# Designing a minibinder against a cupin domain-containing protein

Target sequence: MGIVEGLRFEPLAEGDPDDYRPNSSLAVVVDPTGSGTPVRTLTLLFERMGPGDRIPLHAHEVDEVIVIDEGVGEVTLGQERKRVGSGAVVFIPANTPHGTHNLGDSALRLHAIFPTETITIRYIERNPAPGTEADPPQPPFSIDARELVEGDPSRAIRPL

Starting binder sequence: SAELRELRRGLPRIYVAEVGNKRLSVFEISPDTVLVEVVITKRRGDRTHYVIMPREKFEEVRGPLEALLHVSDAFIALALTALNRKLEEQ

Predicted structure:
């Protein structure tokens, strides 16, 4: 149980053959181990997406909620597309393809809530960085958020 | 950094693994300390990450570090940045 202040955003890679988001950054948040019993069933991902950046269609093995905090984007959810602004809430069932595109001229800020500390990611659509279009698609992988934030980060992200 | 890239030039490479456009190289700074280099080769130039760690730590996490070569490039920087921060706190 705790209060987290001062999120640490880290830039995403610029040259990914599947998930090219050159002006985006991500902060991974879990309830830190402290004086009380930590919440161990939830992870939050905060994301800042530069203008034109896009999260390609992907899926997780668990439910997800996305809240749009600031800006204008387009959410693809299954077969539906919808423009959304600040205050929009997106409920994404497990194994449902979804993606987000920053349609605005300023940053799109959002956060995701996962009912787990282990987040799996499988890309369904590729969004390759220029020059990587011929590279093979990368396999699904998992992020162990507690390992990443307060454990051993070298063990936190693994292929499935 | 430019400083670590120059330092590496004079160090013996004691380990290397490659998968696709990614290479993990490990250089010996001293008997107890290594420089881990992860290079991601891209059309617009390489992206290089450096981590300095105890040799014993590298031997412990060699498998996990190699596994990163199979992970989406988007998240490799996230893991390595967190690792550097953790190591600096120790």
């Amino acid at each position: 149980m705790g209060i987290v202040e001062g999120l640490r955003f880290e830039p995403l890679a610029e040259g990914d053959p599947d998930d090219y988001r050159p002006n985006s950054s991500l902060a991974v948040v879990v309830d830190p181990t402290g004086s009380g019993t930590p919440v161990r069933t939830l992870t939050l991902l905060f994301e800042r997406m530069g203008p034109g950046d896009r999260i390609p269609l992907h899926a997780h093995e668990v439910d997800e909620v996305i809240v749009i905090d600031e800006g204008v984007g387009e959410v693809t959810l299954g077969q539906e597309r919808k423009r959304v602004g600040s205050g929009a809430v997106v409920f994404i069932p497990a194994n449902t393809p979804h993606g987000t595109h920053n349609l605005g001229d300023s940053a799109l800020r959002l956060h995701a809530i996962f009912p787990t500390e282990t987040i799996t990611i499988r890309y369904i659509e590729r969004n390759p960085a220029p020059g990587t279009e011929a590279d093979p698609p990368q396999p699904p992988f998992s992020i162990d958020a507690r390992e990443l934030v307060e454990g051993d980060p070298s063990r936190a992200i693994r292929p499935l | 950094s430019a400083e670590l890239r120059e330092l590496r030039r004079g160090l013996p490479r004691i380990y290397v693994a490659e998968v696709g456009n990614k290479r993990l190289s490990v250089f010996e700074i001293s008997p107890d300390t290594v420089l881990v280099e992860v290079v991601i080769t891209k059309r617009r130039g390489d992206r290089t990450h450096y981590v300095i760690m105890p040799r014993e730590k590298f031997e412990e996490v060699r498998g996990p570090l190699e596994a990163l070569l199979h992970v989406s490039d988007a998240f490799i920087a996230l893991a390595l940045t967190a690792l550097n921060r953790k190591l600096e706190e120790q």

All structures and binding effects here are model predictions, and experiments might show something different.

## 1. L65Q+L78V

Does L65Q+L78V improve complementarity with the target? No, predicted binding is far worse, so the starting design remains the reference, the best design so far.

On binder helix 2, Gln65 touches target Ser154 just as leucine did. On helix 3, the shorter Val78 still meets target Glu10 but trades Leu148 for Leu26. Losing that hydrophobic contact with Leu148 may be costly, though the polar substitution at 65 could also contribute.

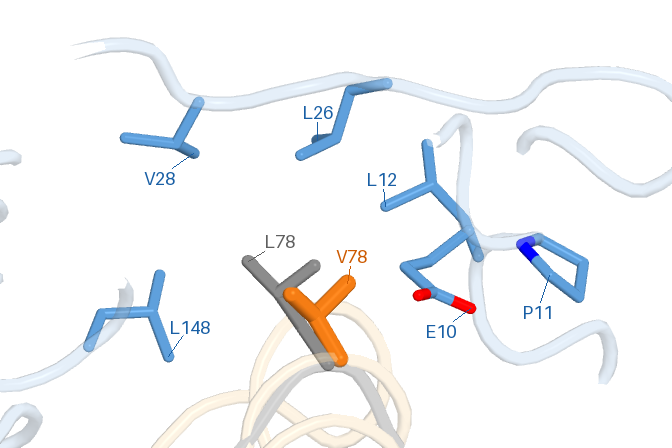
L78V near target Glu10, Leu26 and Leu148, with the old side chain gray, the new one orange and target residues blue. Here and below, any dashes link polar atoms that lie close in one sampled model; a bond that most other predictions lack is treated as absent in the text.

## 2. K22E+A82M+L83F

Is K22E+A82M+L83F an upgrade? No, it is a large predicted downgrade, and the variant has no reliable bound structure.

In the reference, Lys22 on binder strand 2 hydrogen-bonds to target Gln138. On helix 3, Ala82 and Leu83 lie against target Pro153, with Leu83 also reaching Ser154. Two bulkier side chains may crowd this target helix, while glutamate cannot donate lysine's hydrogen bond.

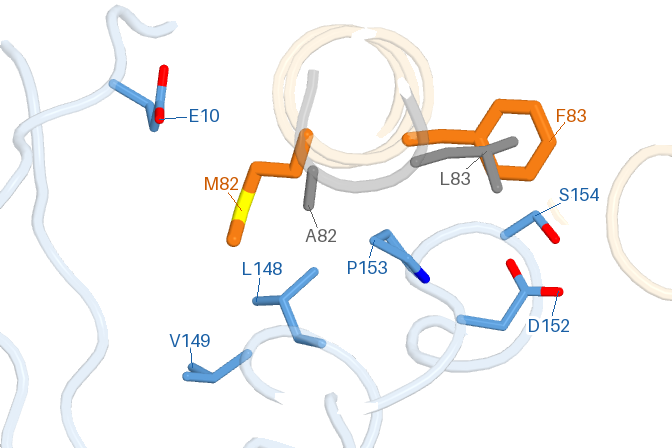
L83F and A82M near target Leu148, Pro153 and Ser154.

## 3. R23E+H70S+V71T

True or false: does R23E+H70S+V71T strengthen binding? True, predicted binding improves, and this variant becomes the reference.

Binder position 23, on strand 2, has no lasting target contact before or after. Ser70, ending helix 2, keeps histidine's contact with target Pro159. In the following loop, Thr71 retains valine's contacts with target Phe141, Ile157 and Arg158 and adds Pro159. Threonine's similar branched shape probably preserves the fit, but one added contact does not establish which mutation helps.

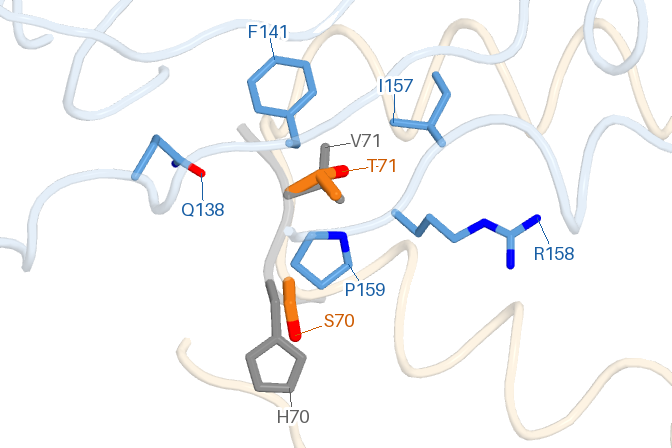
V71T and H70S near target Phe141, Ile157, Arg158 and Pro159.

## 4. R43M+K57Q+D73N+A74E

What happens to binding with R43M+K57Q+D73N+A74E? It is predicted to get much weaker, with no dependable placement on the target.

The reference's loop residue Arg43 touches target Gly131, and its Lys57 on helix 2 forms a salt bridge with target Asp152. Early in binder helix 3, Asp73 and Ala74 make backbone hydrogen bonds to target Asp16. Removing the salt bridge is a plausible cost, but four simultaneous mutations leave the cause open.

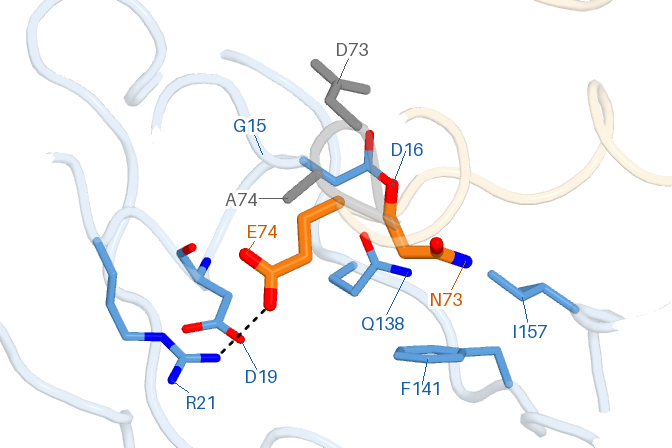
A74E and D73N near target Asp16, Asp19 and Arg21.

## 5. T71M+F75Q+A82W+R85E

Can you determine whether binding rises after T71M+F75Q+A82W+R85E? Predicted binding falls steeply, and the bound arrangement becomes uncertain.

Binder Thr71 and helix 3 residue Phe75 both rest on target Phe141 and Ile157 in the reference. Methionine lengthens the first, and glutamine brings a polar group to this hydrophobic surface. Farther along helix 3, tryptophan adds considerable bulk where Ala82 meets target Pro153. Replacing binder Arg85 with glutamate may also turn its salt bridge with target Glu10 into repulsion.

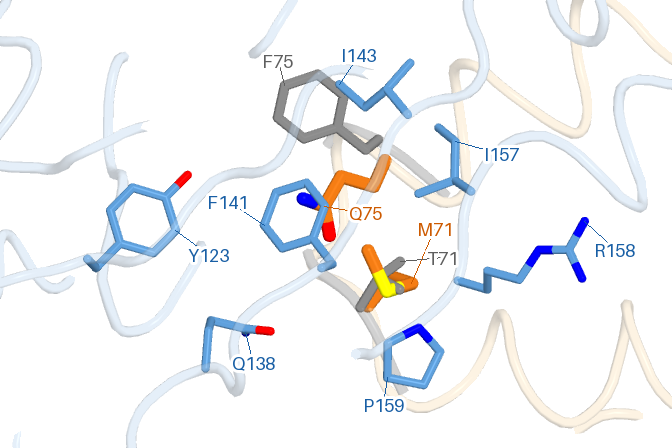
F75Q and T71M laid onto the reference's pose, near target Phe141, Ile143 and Ile157.

## 6. R43Y+L65F+R85Y

Is binding better after R43Y+L65F+R85Y, or not? It is predicted to be worse.

Binder Tyr43 and Phe65 keep the existing contacts with target Gly131 and Ser154, respectively. Tyr85 still touches target Arg8 and no longer sets a positive charge beside it, but gives up the Glu10 salt bridge. Binder Phe75 also swaps target Ile157 for Ile121, and Leu83 leaves target Ser154. The aromatic rings seem to offer little in return for these losses.

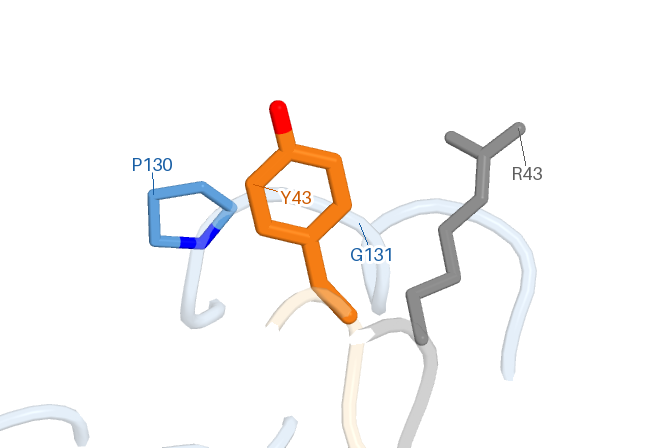
R43Y near target Pro130 and Gly131.

## 7. K42E+E60Y+S72G+R85E

Does K42E+E60Y+S72G+R85E improve complementarity at the interface? No, predicted binding worsens greatly, and no convincing complex emerges.

All four binder positions make polar contacts in the reference. In the loops, Lys42 hydrogen-bonds to the backbone of target Gly15, and Ser72 to target Asp16 and Gln138. Glu60 on helix 2 pairs with target Arg155, and Arg85 with target Glu10. The variant removes both salt bridges and puts glutamates near acidic target residues, a likely electrostatic mismatch.

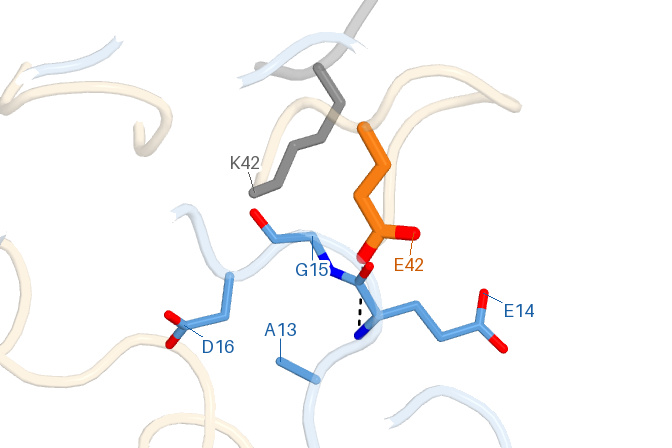
K42E near target Glu14, Gly15 and Asp16.

## 8. P64Q+T71I+D73I+A79W

Is P64Q+T71I+D73I+A79W an upgrade? No, it is a severe predicted downgrade, without a trustworthy binding position.

In the reference, Pro64 on binder helix 2 rests against target Arg155, while Thr71 and helix 3 residue Ala79 both touch target Ile157. Isoleucine and especially tryptophan may overfill the space there. D73I also puts a hydrophobic group beside target Asp16 and removes an aspartate that could stabilize the start of helix 3.

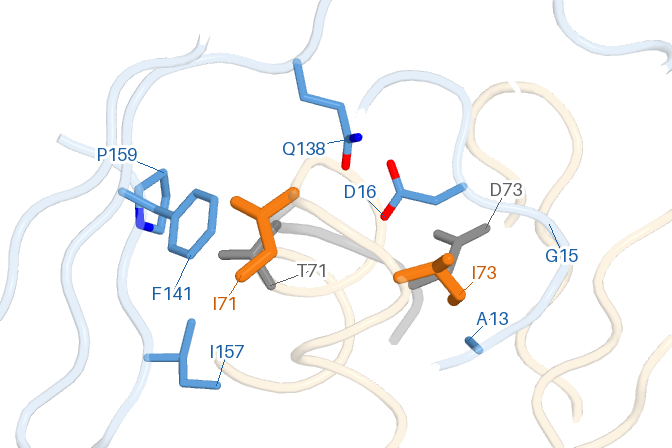
T71I and D73I near target Asp16, Phe141 and Ile157.

## 9. K57L+L68F+D73T

True or false: does K57L+L68F+D73T strengthen binding? False; predicted binding gets far weaker, and the variant's placement is unresolved.

Leucine at binder position 57 cannot keep the salt bridge to target Asp152. Also on helix 2, phenylalanine needs more room than Leu68, which lies against target Ile157. Threonine adds a branch close to the backbone where binder Asp73 bonds to target Asp16. Any of these could disturb the fit.

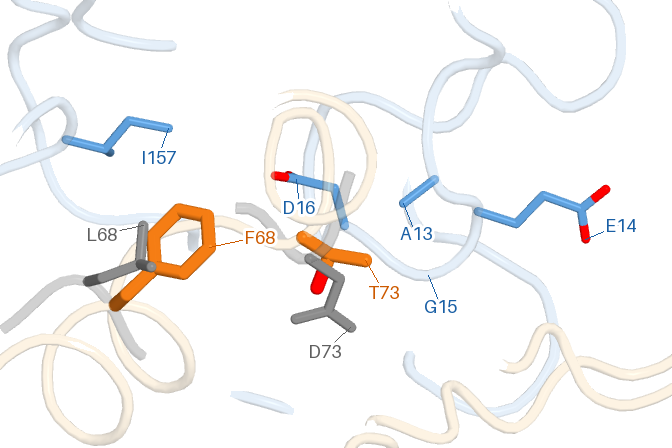
D73T and L68F near target Asp16 and Ile157.

## 10. K57Q+L65F

What happens to binding if we go with K57Q+L65F? The prediction is that it weakens.

Binder Gln57 loses the Asp152 salt bridge and finds no regular target partner, while Phe65 still touches target Ser154. Elsewhere, binder Glu60 loses its salt bridge to target Arg155, and binder Phe75 and Leu78 leave target Ile157 and Leu148. A new backbone hydrogen bond from binder Asp73 to target Gln138 apparently cannot compensate. Variant 6 also lost the Ile157 contact, hinting that Phe65 shifts the helices.

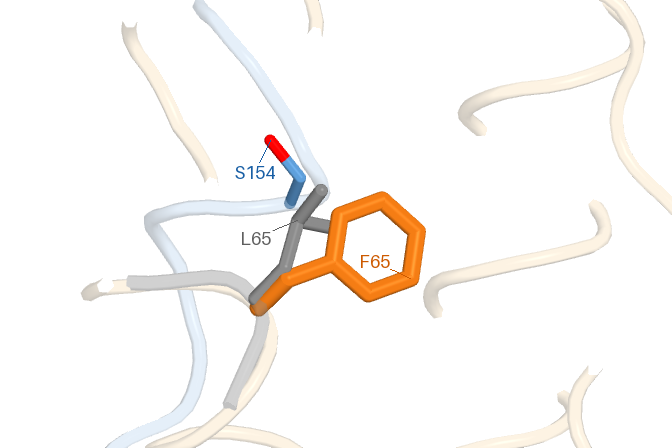
L65F near target Ser154.

## 11. R44S+L65T+T71E

Can you determine whether binding rises after R44S+L65T+T71E? It drops sharply in the prediction, which yields no credible bound structure.

Binder loop residue Arg44 has no persistent target contact in the reference, so the other mutations are likelier causes. Threonine shortens binder Leu65 beside target Ser154 and suits a helix less well. Glu71 would bring a charge to target Phe141, Ile157 and Pro159, where shedding its surrounding water could be costly.

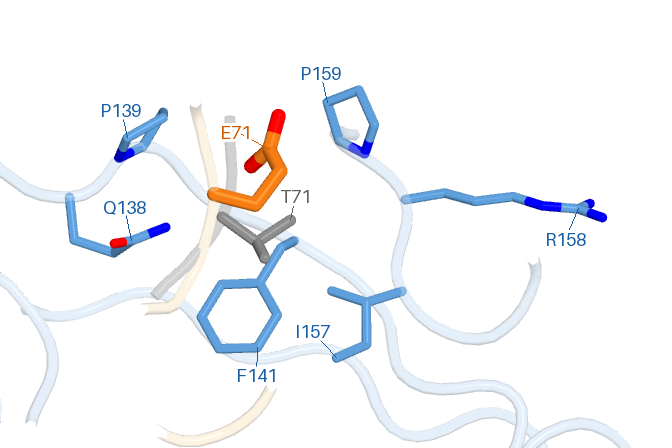
T71E near target Phe141, Ile157, Arg158 and Pro159.

## 12. T71S+L78R

Is binding better after T71S+L78R, or not? It is predicted to be much worse, and where the binder would sit is unclear.

Serine lacks the methyl group of binder Thr71, probably thinning the packing against target Phe141 and Ile157. Arginine replaces binder Leu78 with a long, charged side chain beside target Leu148. Both mutations plausibly weaken hydrophobic contacts, and their effects cannot be separated.

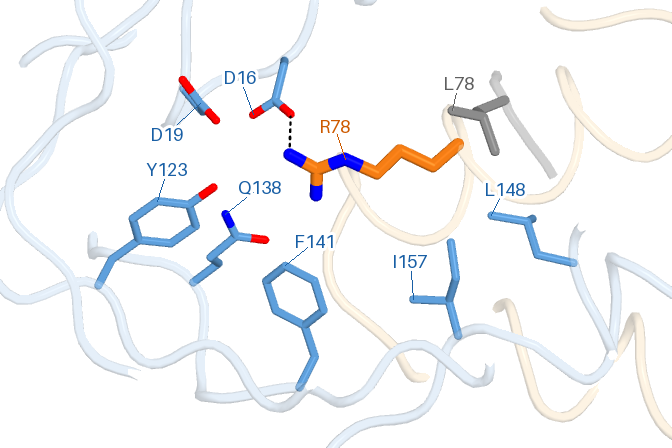
L78R near target Phe141, Leu148 and Ile157.

## 13. R44K+R85K

Does R44K+R85K improve complementarity with the target? No, predicted binding is essentially unchanged, so the reference keeps both arginines.

Binder Lys44, like arginine, has no consistent target partner. Lys85 preserves the salt bridge to target Glu10 and remains near the like charge of target Arg8, though it no longer presses against it. Alongside the glutamate and tyrosine variants, this suggests that positive charge matters more than exact shape at 85.

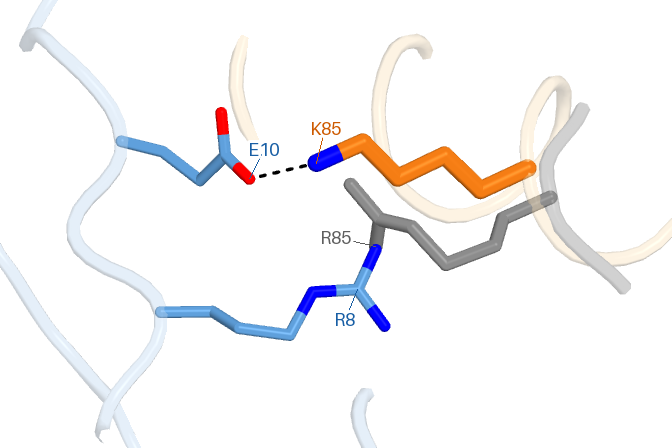
R85K near target Arg8 and Glu10.

## 14. K42L+L78I+K86L

Is K42L+L78I+K86L an upgrade? No, it is a predicted downgrade.

Binder Leu42 still touches target Gly15 but loses the hydrogen bond to its backbone. Ile78 keeps target Leu148 and adds Leu26. On helix 3, Leu86 gives up lysine's hydrogen bond to the backbone of target Val149 and only grazes Gly151, Asp152 and Pro153. Binder Ser70 also leaves target Pro159. The lost hydrogen bonds are a likely cost, since leucine's side chain cannot donate one.

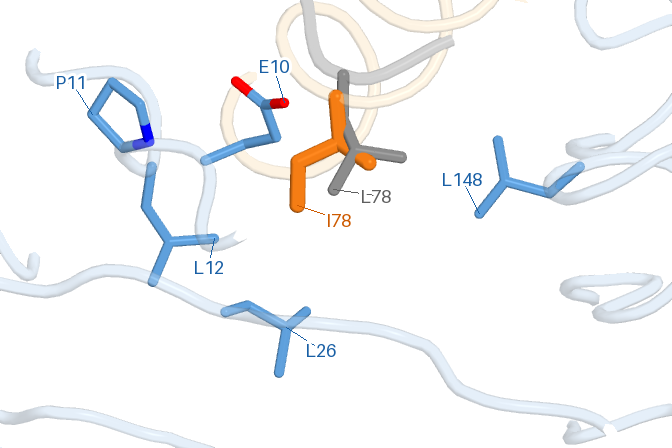
L78I near target Leu26 and Leu148.

## 15. A74E+F75A

True or false: does A74E+F75A strengthen binding? True, predicted binding improves, and both mutations enter the reference.

Binder Glu74 keeps alanine's contact with target Leu12 and its backbone hydrogen bond to Asp16. It adds a hydrogen bond to the backbone of target Ala13, despite Asp16's nearby negative charge. Ala75 retains target Phe141 and Ile157 but gives up Leu26 and Ile143. Elsewhere, binder Lys42 gains a salt bridge to target Asp135, while Ser72 loses its hydrogen bond to Asp16.

The smaller residue may let helix 3 settle differently, though neither mutation is tested alone. A74E also appears in variant 4, so its companions evidently matter.

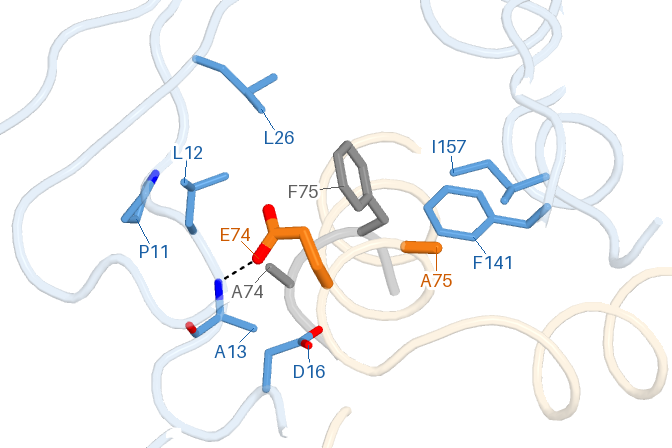
A74E and F75A near target Leu12, Ala13, Asp16, Phe141 and Ile157.

## 16. R44H+T71V+S72P+A82V

What happens to binding with R44H+T71V+S72P+A82V? It is predicted to improve, and this variant becomes the reference.

Binder His44 touches target Asp18, whereas Arg44 had come to rest on Pro130 and Gly131. Val71 restores the starting residue and keeps all of threonine's partners. Pro72 retains target Gln138 and Phe141, adds Tyr123 and Pro139, and may stiffen the binder's loop. Val82 adds target Glu10 to alanine's contacts with Leu148 and Pro153. Binder Lys42 switches its salt bridge from target Asp135 to Asp16. Broader packing from compact side chains could explain the shared gain.

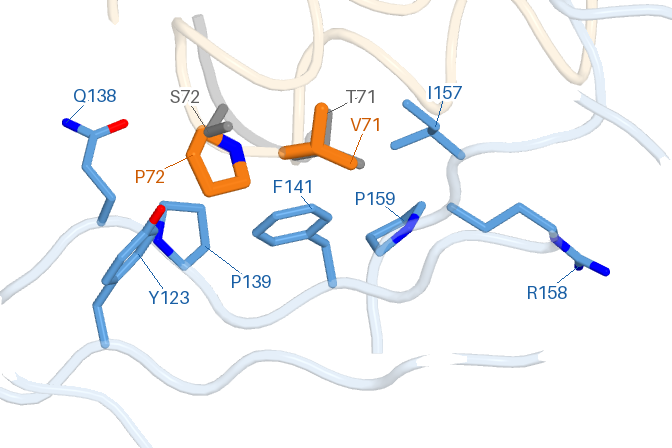
T71V and S72P near target Tyr123, Pro139, Phe141 and Ile157.

## What this target wants from a binder

Variant 16 is the best overall, with a confidently modelled interface and far better predicted binding than the start. It carries R23E+R44H+H70S+S72P+A74E+F75A+A82V.

Final binder sequence: SAELRELRRGLPRIYVAEVGNKELSVFEISPDTVLVEVVITKRHGDRTHYVIMPREKFEEVRGPLEALLSVPDEAIALALTVLNRKLEEQ

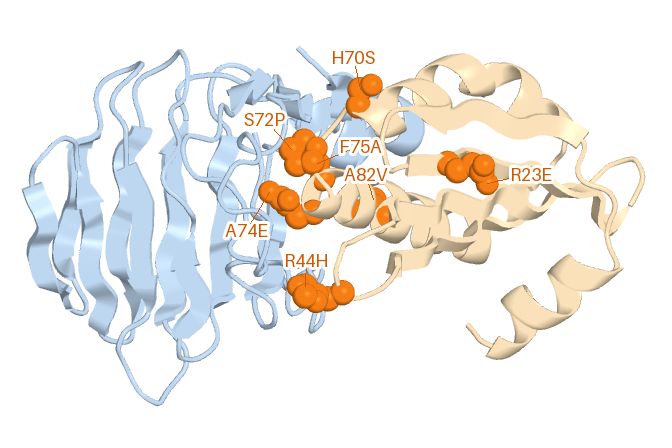
The whole final complex, with the target pale blue, the binder pale orange and side chains that differ from the start as orange spheres.

The predictions favor compact, mostly hydrophobic side chains over target Phe141 and Ile157: binder Leu68, valine or threonine at 71, Pro72, Ala75 and Ala79. Binder Leu78, Val82 and Leu83 extend this surface across target Leu148 and Pro153.

Around it, they favor matched charges: binder Lys42 with target Asp16, Arg43 with Asp135, Lys57 with Asp152, Glu60 with Arg155, and arginine or lysine at 85 with Glu10. Binder Glu74 ends up paired with target Arg21 and hydrogen-bonded to Tyr123, while binder Lys86 bonds to the target's backbone.

They disfavor large side chains at binder positions 79 and 82, charges at 71 and 78, and removing salt bridges or hydrogen-bond donors. Every variant replacing binder Leu65, Asp73 or Leu78 also fares worse. Because mutations always come in groups, these preferences remain inferences about individual positions.